# Tuning a minibinder against a DsrE family protein

The target, a DsrE family protein from Geovibrionaceae: MTDQTIVVHLSSDDPYKAGKAIRFAKRSLDHAEQSVIYLSAQGVKVVQRSSGGFTIPGTETNSLDAIREFLKDGGQIYAGKDCLKIFQIQPTDIIAGCEQADPAITFKYLMAENTKMISW

The starting design, an 85-residue minibinder: NDELEKLKNTREGRKILFELAKIVENNPLFSKKVSKENFSSAFGLAFYLAQKMFGDNIEEFIKMVTEDQEELKKKVDELLKKLDQ

Here is the predicted structure of the unmutated complex.
């Protein structure tokens, strides 16, 4: 195994979709060198600190706590810059460890041969 | 040739930077500094502060995060106050 990367694209803040995406991304750290959550559209709301998160369906885990655990374990999260602006999510209201995505980062992963992508 | 940039691209390096980002997020000057300098997030500000505090001494940065976060908190606070001028 070399530099395998799993990218989990999440475009929704629906607790079922977002909860599954987060859990999949956390599991991916056991299978790949890098696990990345890429957030677009309403998915960017999932990293909004002031939201307080949601209970991930089928668990007792708060979504923001799960995201912090993912980041603590070396996971990466990129939130779409334009989408953050659309929803007026300020840089100070993005969970610590999350970065804003620009097109260069997005296409870095899209064009990499060692990347597998899955979407919710 | 930035050693800190190389650290950002590894799983272990991301863990270290995340710990600093949490310290930065909890500092009273976080919101003001992010707005004043147009940083994109706590992670962006943390990366900048790590460069200013440690430069290429990545070994010292890693040791402080893992062994003495209270000293790291003090350094972050001192630097943010100094830059608030």
């Amino acid at each position: 195994m070399t530099d395998q990367t799993i990218v989990v694209h999440l475009s929704s803040d629906d607790p079922y979709k977002a909860g599954k995406a987060i859990r999949f991304a956390k599991r991916s750290l056991d299978h790949a060198e890098q696990s990345v959550i890429y957030l677009s559209a309403q998915g960017v709301k999932v990293v909004q600190r002031s939201s307080g998160g949601f209970t991930i369906p089928g668990t007792e885990t708060n979504s923001l706590d799960a995201i912090r655990e993912f980041l603590k374990d070396g996971g990466q999260i990129y939130a779409g810059k334009d989408c953050l602006k659309i929803f007026q999510i300020q840089p100070t209201d993005i969970i610590a460890g999350c970065e804003q995505a620009d097109p260069a980062i997005t296409f870095k992963y899209l064009m990499a041969e060692n990347t597998k992508m899955i979407s919710w | 040739n930035d050693e800190l940039e190389k650290l950002k691209n590894t799983r272990e390096g991301r863990k270290i930077l995340f710990e600093l980002a949490k310290i930065v997020e909890n500092n009273p000057l976080f919101s003001k500094k992010v707005s004043k300098e147009n940083f994109s997030s706590a992670f962006g500000l943390a990366f900048y502060l790590a460069q200013k505090m440690f430069g290429d001494n990545i070994e010292e940065f890693i040791k402080m995060v893992t062994e003495d976060q209270e000293e790291l908190k003090k350094k972050v606070d001192e630097l943010l106050k100094k830059l608030d001028q």

The site spanned target helix residues L29, R49 and L71 to D73, strand residues Q76, E99 and Q100, and loops around G74, T92 and A96. The binder met it mainly through helix 2, supported by helices 1, 3 and 4.

Nothing here was measured: every structure and outcome is a computer prediction. Each mutant was built on and compared with the best design so far, called the template.

## Mutant 1

The replacements were N to T at position 9 and E to D at position 19. N9 had grazed target Q34 and K108, and E19 target K72. Predicted binding was essentially unchanged, and the template stayed. T9 still brushed Q34 while D19 had no stable contact, suggesting that these fringe interactions mattered little.

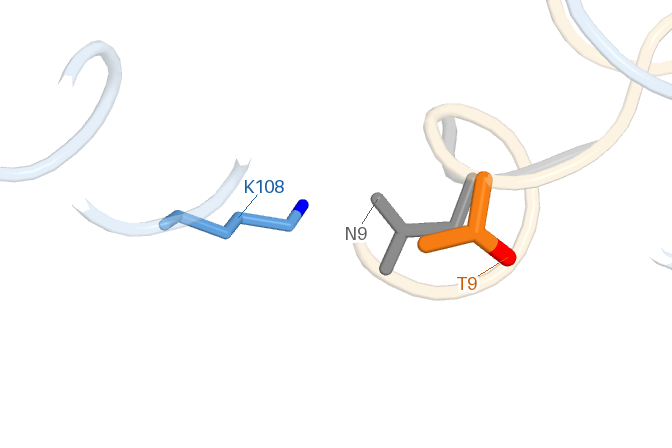
N to T at position 9 near target K108, with the old side chain gray, the new one orange and the target blue. The close-ups each come from a single predicted structure, whose polar contacts are dashed; some don't hold up in repeat predictions, and the text doesn't count them.

## Mutant 2

This mutant combined R to E at position 14 with E to K at position 25. R14 had formed a salt bridge with target E99, and E25 with target R49. Computed binding dropped sharply, leaving no reliable pose. Both reversals would put like charges together, a plausible cause.

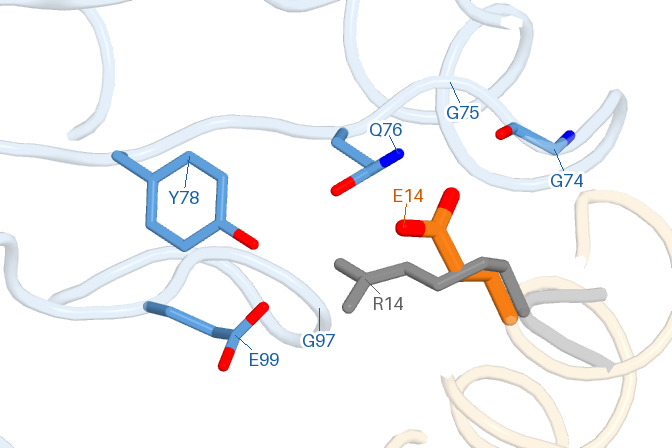
R to E at position 14, overlaid on the earlier pose, near target Q76, Y78 and E99.

## Mutant 3

Next came R to K at position 11 and K to R at position 15. R11 had hydrogen-bonded to the target backbone at L29, A32 and E33, while K15 lay against target D73. The pair was predicted to be very harmful, and the binder could not be placed confidently. Charge was preserved, so shape may matter: lysine cannot reproduce arginine's fan of hydrogen bonds.

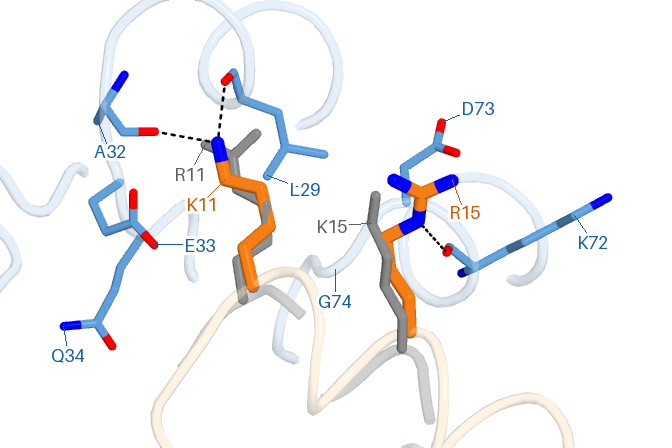
R to K at position 11 and K to R at position 15, with target L29, A32, E33 and D73.

## Mutant 4

F to A at position 18 accompanied E to K at position 25. F18 had rested on target L71, K72, A96 and G97, and E25 had paired with target R49. Predicted binding was greatly reduced, with no dependable pose. Lost ring packing, charge repulsion or both could have been responsible.

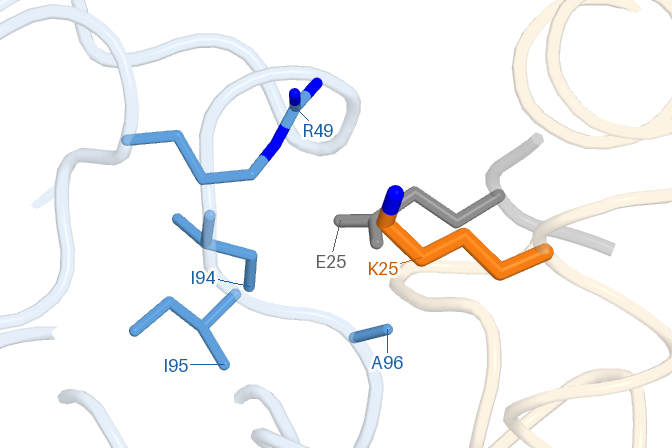
E to K at position 25, near target R49 and A96.

## Mutant 5

E to K at position 25 was now made alone. Besides pairing with target R49, E25 had hydrogen-bonded to the backbone of target A96. Computed binding fell steeply, and the pose was again uncertain. Lysine probably repels R49 and cannot accept that hydrogen bond. Since this replacement sufficed, mutants 2 and 4 said little about their other replacements.

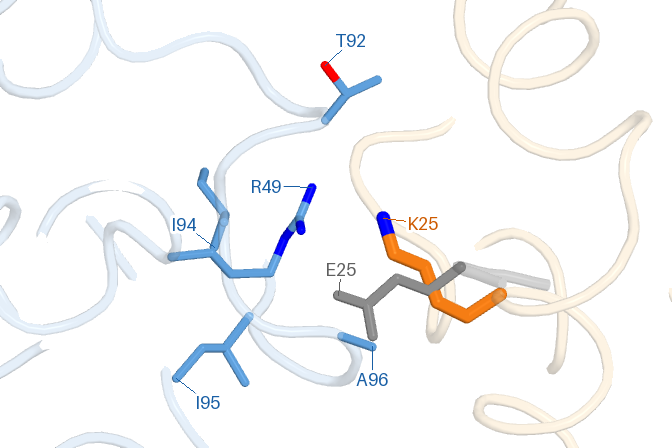
E to K at position 25, with target R49, I94 and A96.

## Mutant 6

T to S at position 10, in a loop, came with S to K at position 35, in helix 3. Neither old residue had a lasting target contact. Predicted binding improved, and this mutant became the template. K35 just reached target T92, while binder R11 gained packing on target M1 and binder R14 gained hydrogen bonds to target Q76 and Y78. The benefit may have been indirect, and neither replacement could be credited alone.

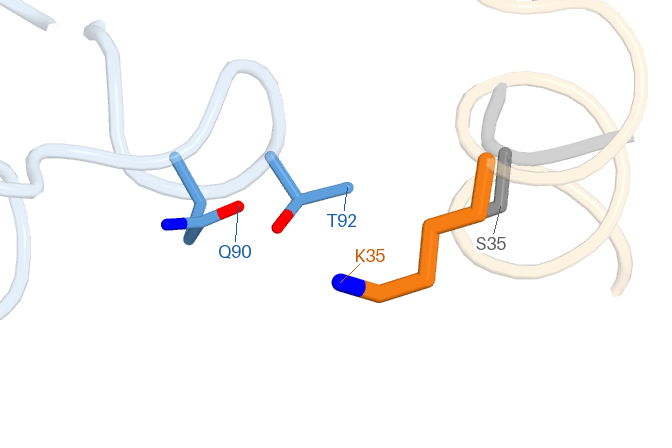
S to K at position 35, near target Q90 and T92.

## Mutant 7

Helix 2 received K to Q at position 15 and F to L at position 18. K15 had touched target D73, and F18 the patch around target L71 and A96. Computed binding went far down, without a trustworthy pose. Losing the charge beside D73 or the ring's broad surface might explain it.

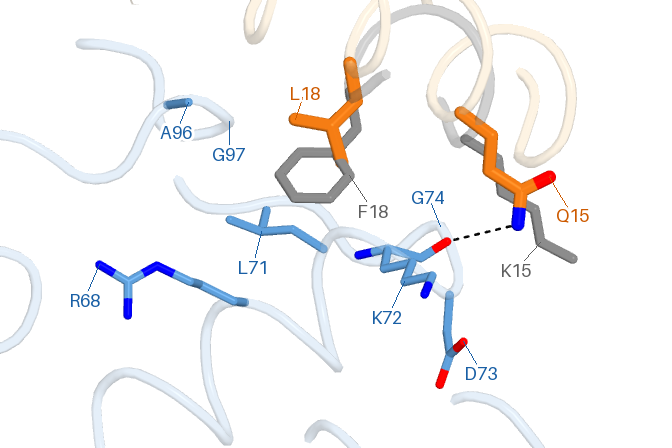
K to Q at position 15 and F to L at position 18, with target L71, K72, D73 and A96.

## Mutant 8

The only replacement was L to M at position 4, a helix 1 residue with no regular target contact. It was predicted to be harmless, though no real gain, and was not kept. M4 also stayed clear of the target. Around target A96, binder A21 and F43 gained contacts while F18 and E25 lost some, perhaps an even trade.

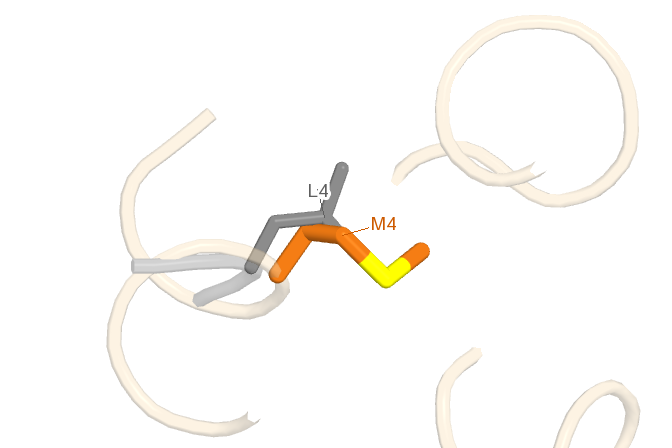
L to M at position 4, with no target residue close enough to draw.

## Mutant 9

R to V at position 14 was paired with F to W at position 30. R14 had bonded with target Q76, Y78 and E99, and F30 had leaned on target T92. Predicted binding was much reduced. V14 still touched target G74 and Q76 but made none of those polar bonds. W30 added contact with target R49, while binder E25 lost its hydrogen bond to target A96, so either replacement could have hurt.

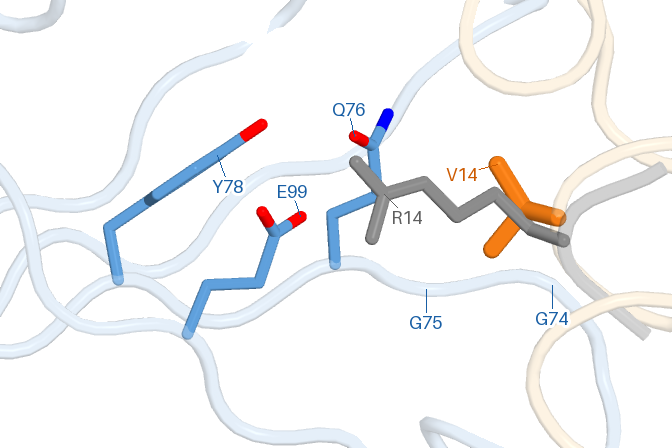
R to V at position 14, with target G74, Q76, Y78 and E99.

## Mutant 10

Helix 3 took F to Y at position 30 and K to V at position 35. F30 had sat against target T92, which K35 only skimmed. Down went computed binding, by a wide margin. Y30 still met T92 and V35 did not, while the contacts that binder R11 and R14 had gained in mutant 6 vanished. Helix 3 may influence how helix 2 sits.

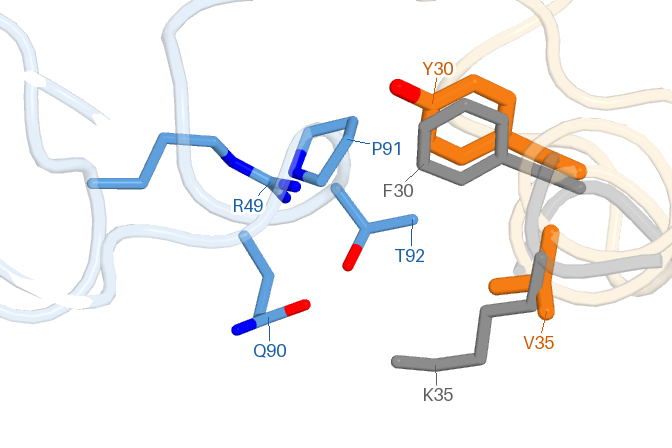
F to Y at position 30 and K to V at position 35, near target R49, P91 and T92.

## Mutant 11

Here the replacements were L to F at position 17, in helix 2, and N to H at position 27, in a loop. Neither old residue engaged the target consistently. Computed binding went up, making this the new template. The new side chains did not engage it either, and binder F18 lost contact with target G97. The contacts did not explain the gain.

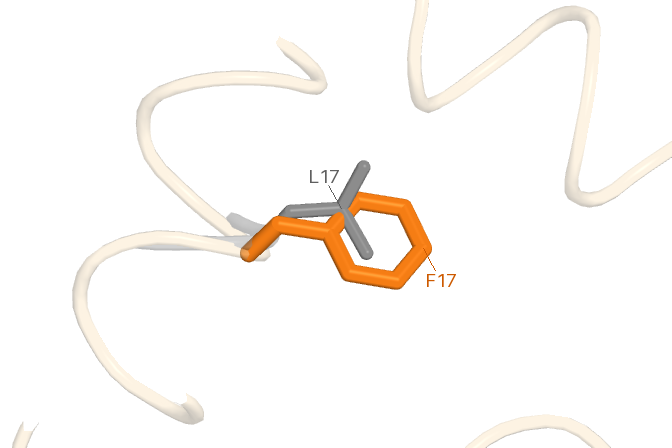
L to F at position 17, with no target residue within drawing range.

## Mutant 12

E to V at position 25 joined F to H at position 43. E25 had bonded with target R49 and A96, and F43 had covered target G97 and E99. The combination was predicted to be strongly harmful. H43 kept the same neighbors, but V25 retained only packing on A96, and binder R14 lost its bonds to target Y78 and E99. Weaker polar anchoring was a likely contributor.

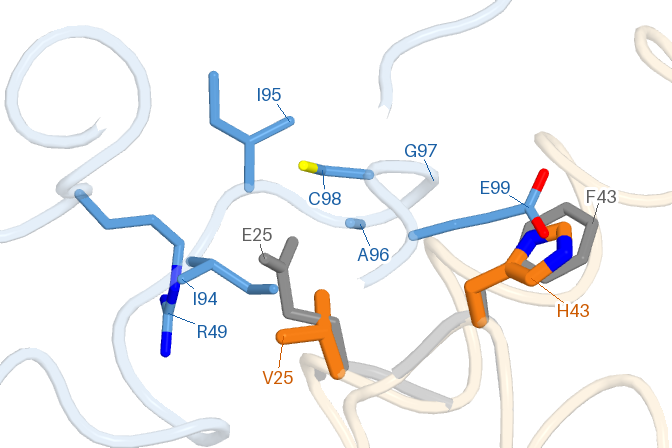
E to V at position 25 and F to H at position 43, with target R49, A96, G97 and E99.

## Mutant 13

This mutant carried E to S at position 25 and F to M at position 39. E25 had paired with target R49, whereas F39, in a loop, had only grazed target P91. Predicted binding was severely reduced, and no convincing pose emerged. Serine is probably too short, as well as uncharged, to stand in for glutamate, though M39 may have contributed.

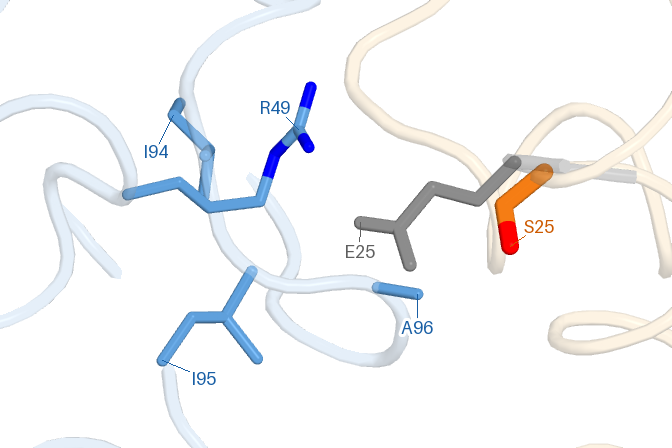
E to S at position 25, near target R49 and A96.

## Mutant 14

K to E at position 82 altered a helix 6 residue outside the interface. Computed binding held roughly level, so the template was retained. E82 made no stable contact, though binder A21 settled against target A96. Charge reversal seemed tolerable away from the site.

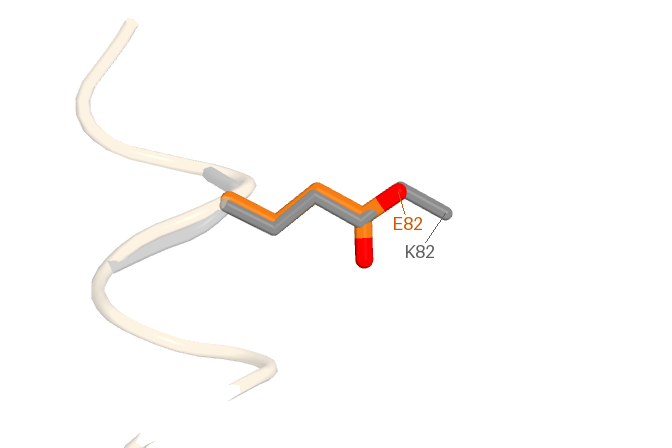
K to E at position 82, with no target residue near enough to show.

## Mutant 15

The replacements were F to L at position 18 and F to V at position 43. F18 had lain against target R68, L71, K72 and A96, and F43 against target G97 and E99. Predicted binding suffered a large reduction, with the pose unresolved. Smaller side chains presumably covered this surface less well, although their effects were not separated.

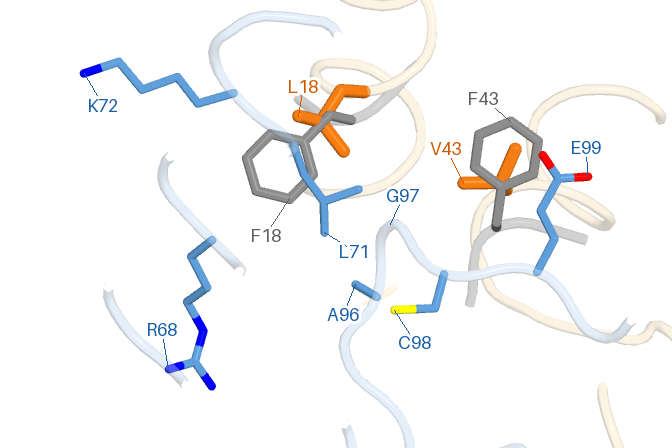
F to L at position 18 and F to V at position 43, with target L71, A96, G97 and E99.

## Mutant 16

G to D at position 44 changed a residue early in helix 4 that had no persistent target contact. The replacement was predicted to be helpful and entered the template. D44 made no such contact either. Aspartate is less flexible than glycine and suits the start of a helix, so it may have steadied neighboring binder residues A42 and F43.

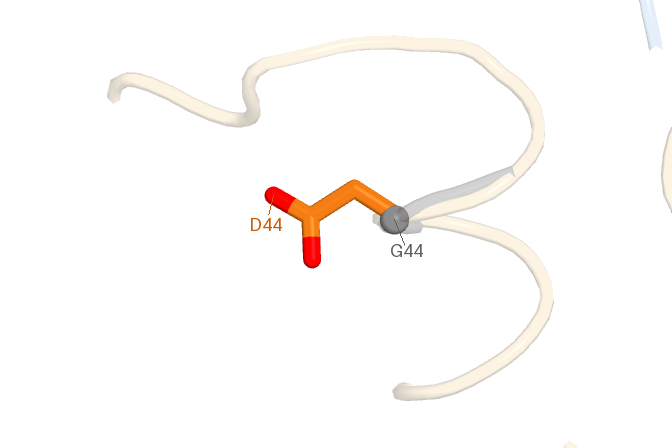
G to D at position 44, with no target residue close enough to appear.

## Mutant 17

F to M at position 18 came with E to Q at position 25. F18 had spanned target R68, L71, K72 and A96, and E25 had paired with target R49. Computed binding went down. M18 touched only L71, while Q25 hydrogen-bonded to R49 and the backbone of target I94 but formed no salt bridge. Those hydrogen bonds may explain why the loss was milder than in other mutants at position 25.

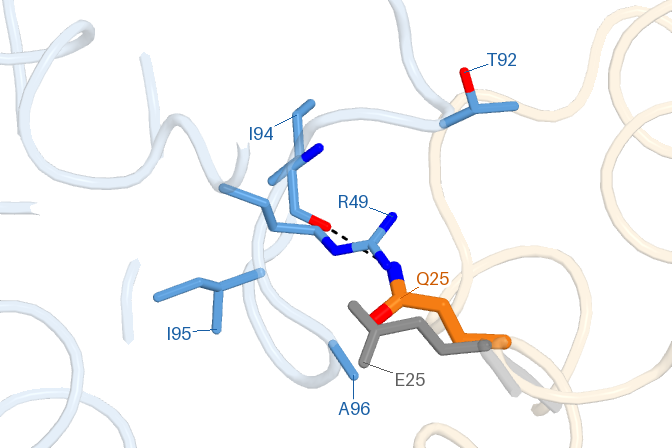
E to Q at position 25, with target R49, I94 and A96.

## Mutant 18

F to L at position 30 was made by itself, where F30 had contacted target T92. Predicted binding was reduced substantially. L30 still touched T92, binder V34 gained target P91, and binder A42 lost target A96. These small shifts hardly explained the drop. Mutants with W or Y here had also fared poorly, so phenylalanine's exact shape may matter.

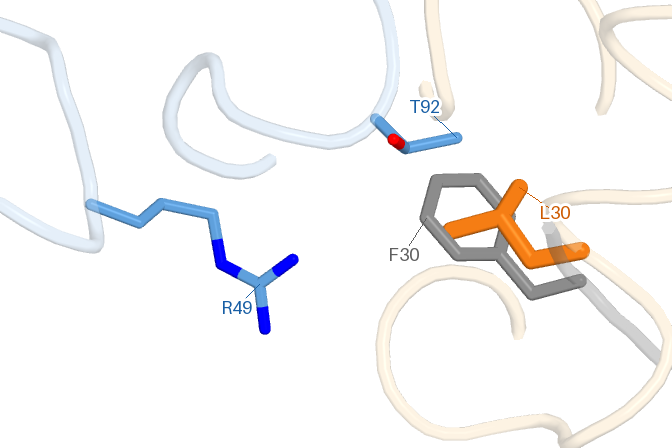
F to L at position 30, near target R49 and T92.

## Mutant 19

R to M at position 14 was combined with F to I at position 43. R14 had touched target G74 and Q76 and bonded with target Y78 and E99, while F43 had covered target G97 and E99. Computed binding declined heavily. I43 kept its packing and added a backbone hydrogen bond with target A96, but M14 touched only Q76. As in mutant 9, losing arginine's polar bonds was a plausible cause, though not an isolated one.

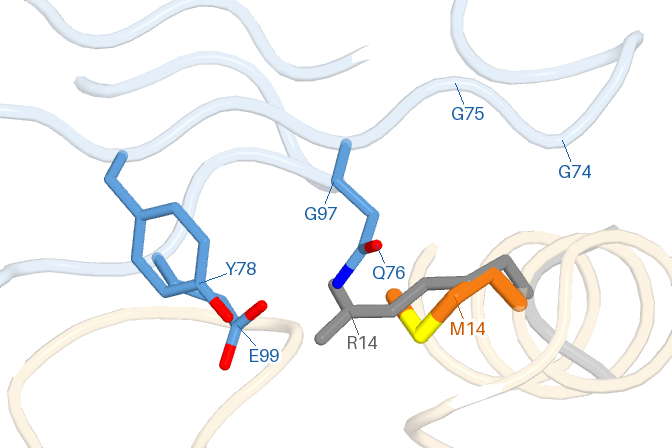
R to M at position 14, with target Q76, Y78 and E99.

## The final design

Mutant 16 was the best overall: NDELEKLKNSREGRKIFFELAKIVENHPLFSKKVKKENFSSAFDLAFYLAQKMFGDNIEEFIKMVTEDQEELKKKVDELLKKLDQ

It carried T to S at position 10, L to F at position 17, N to H at position 27, S to K at position 35 and G to D at position 44. Its interface was confidently modelled, and its predicted binding was far better than the starting design's.

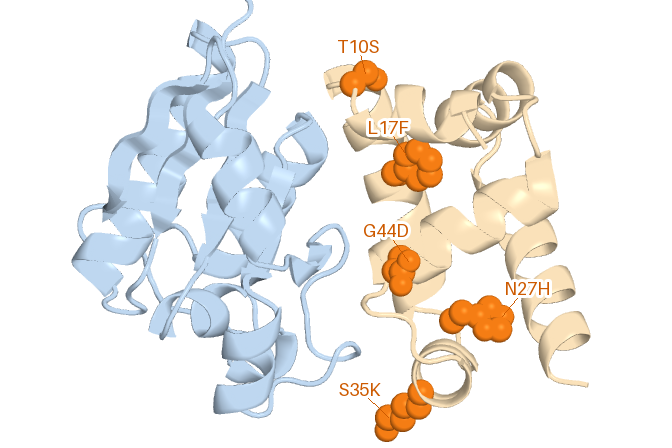
The final complex, with the target pale blue, the binder pale orange and side chains that differ from the start as orange spheres.

## What this target wants

The predictions favored glutamate at binder position 25, facing target R49 and the A96 backbone, and phenylalanine at position 30, against target T92. Single replacements supported both.

With evidence only from paired replacements, they also favored arginine at 11 for the target backbone near L29, arginine at 14 for target Y78 and E99, and lysine at 15 beside target D73. Phenylalanine was preferred at 18 and 43, over the target surface around L71, A96 and G97.

The predictions argued against placing a positive charge opposite target R49, stripping the polar groups from binder positions 14 and 25, or shrinking the interface rings. The computed gains all came from positions with little or no target contact, so they favored keeping the central contacts and varying the residues around them.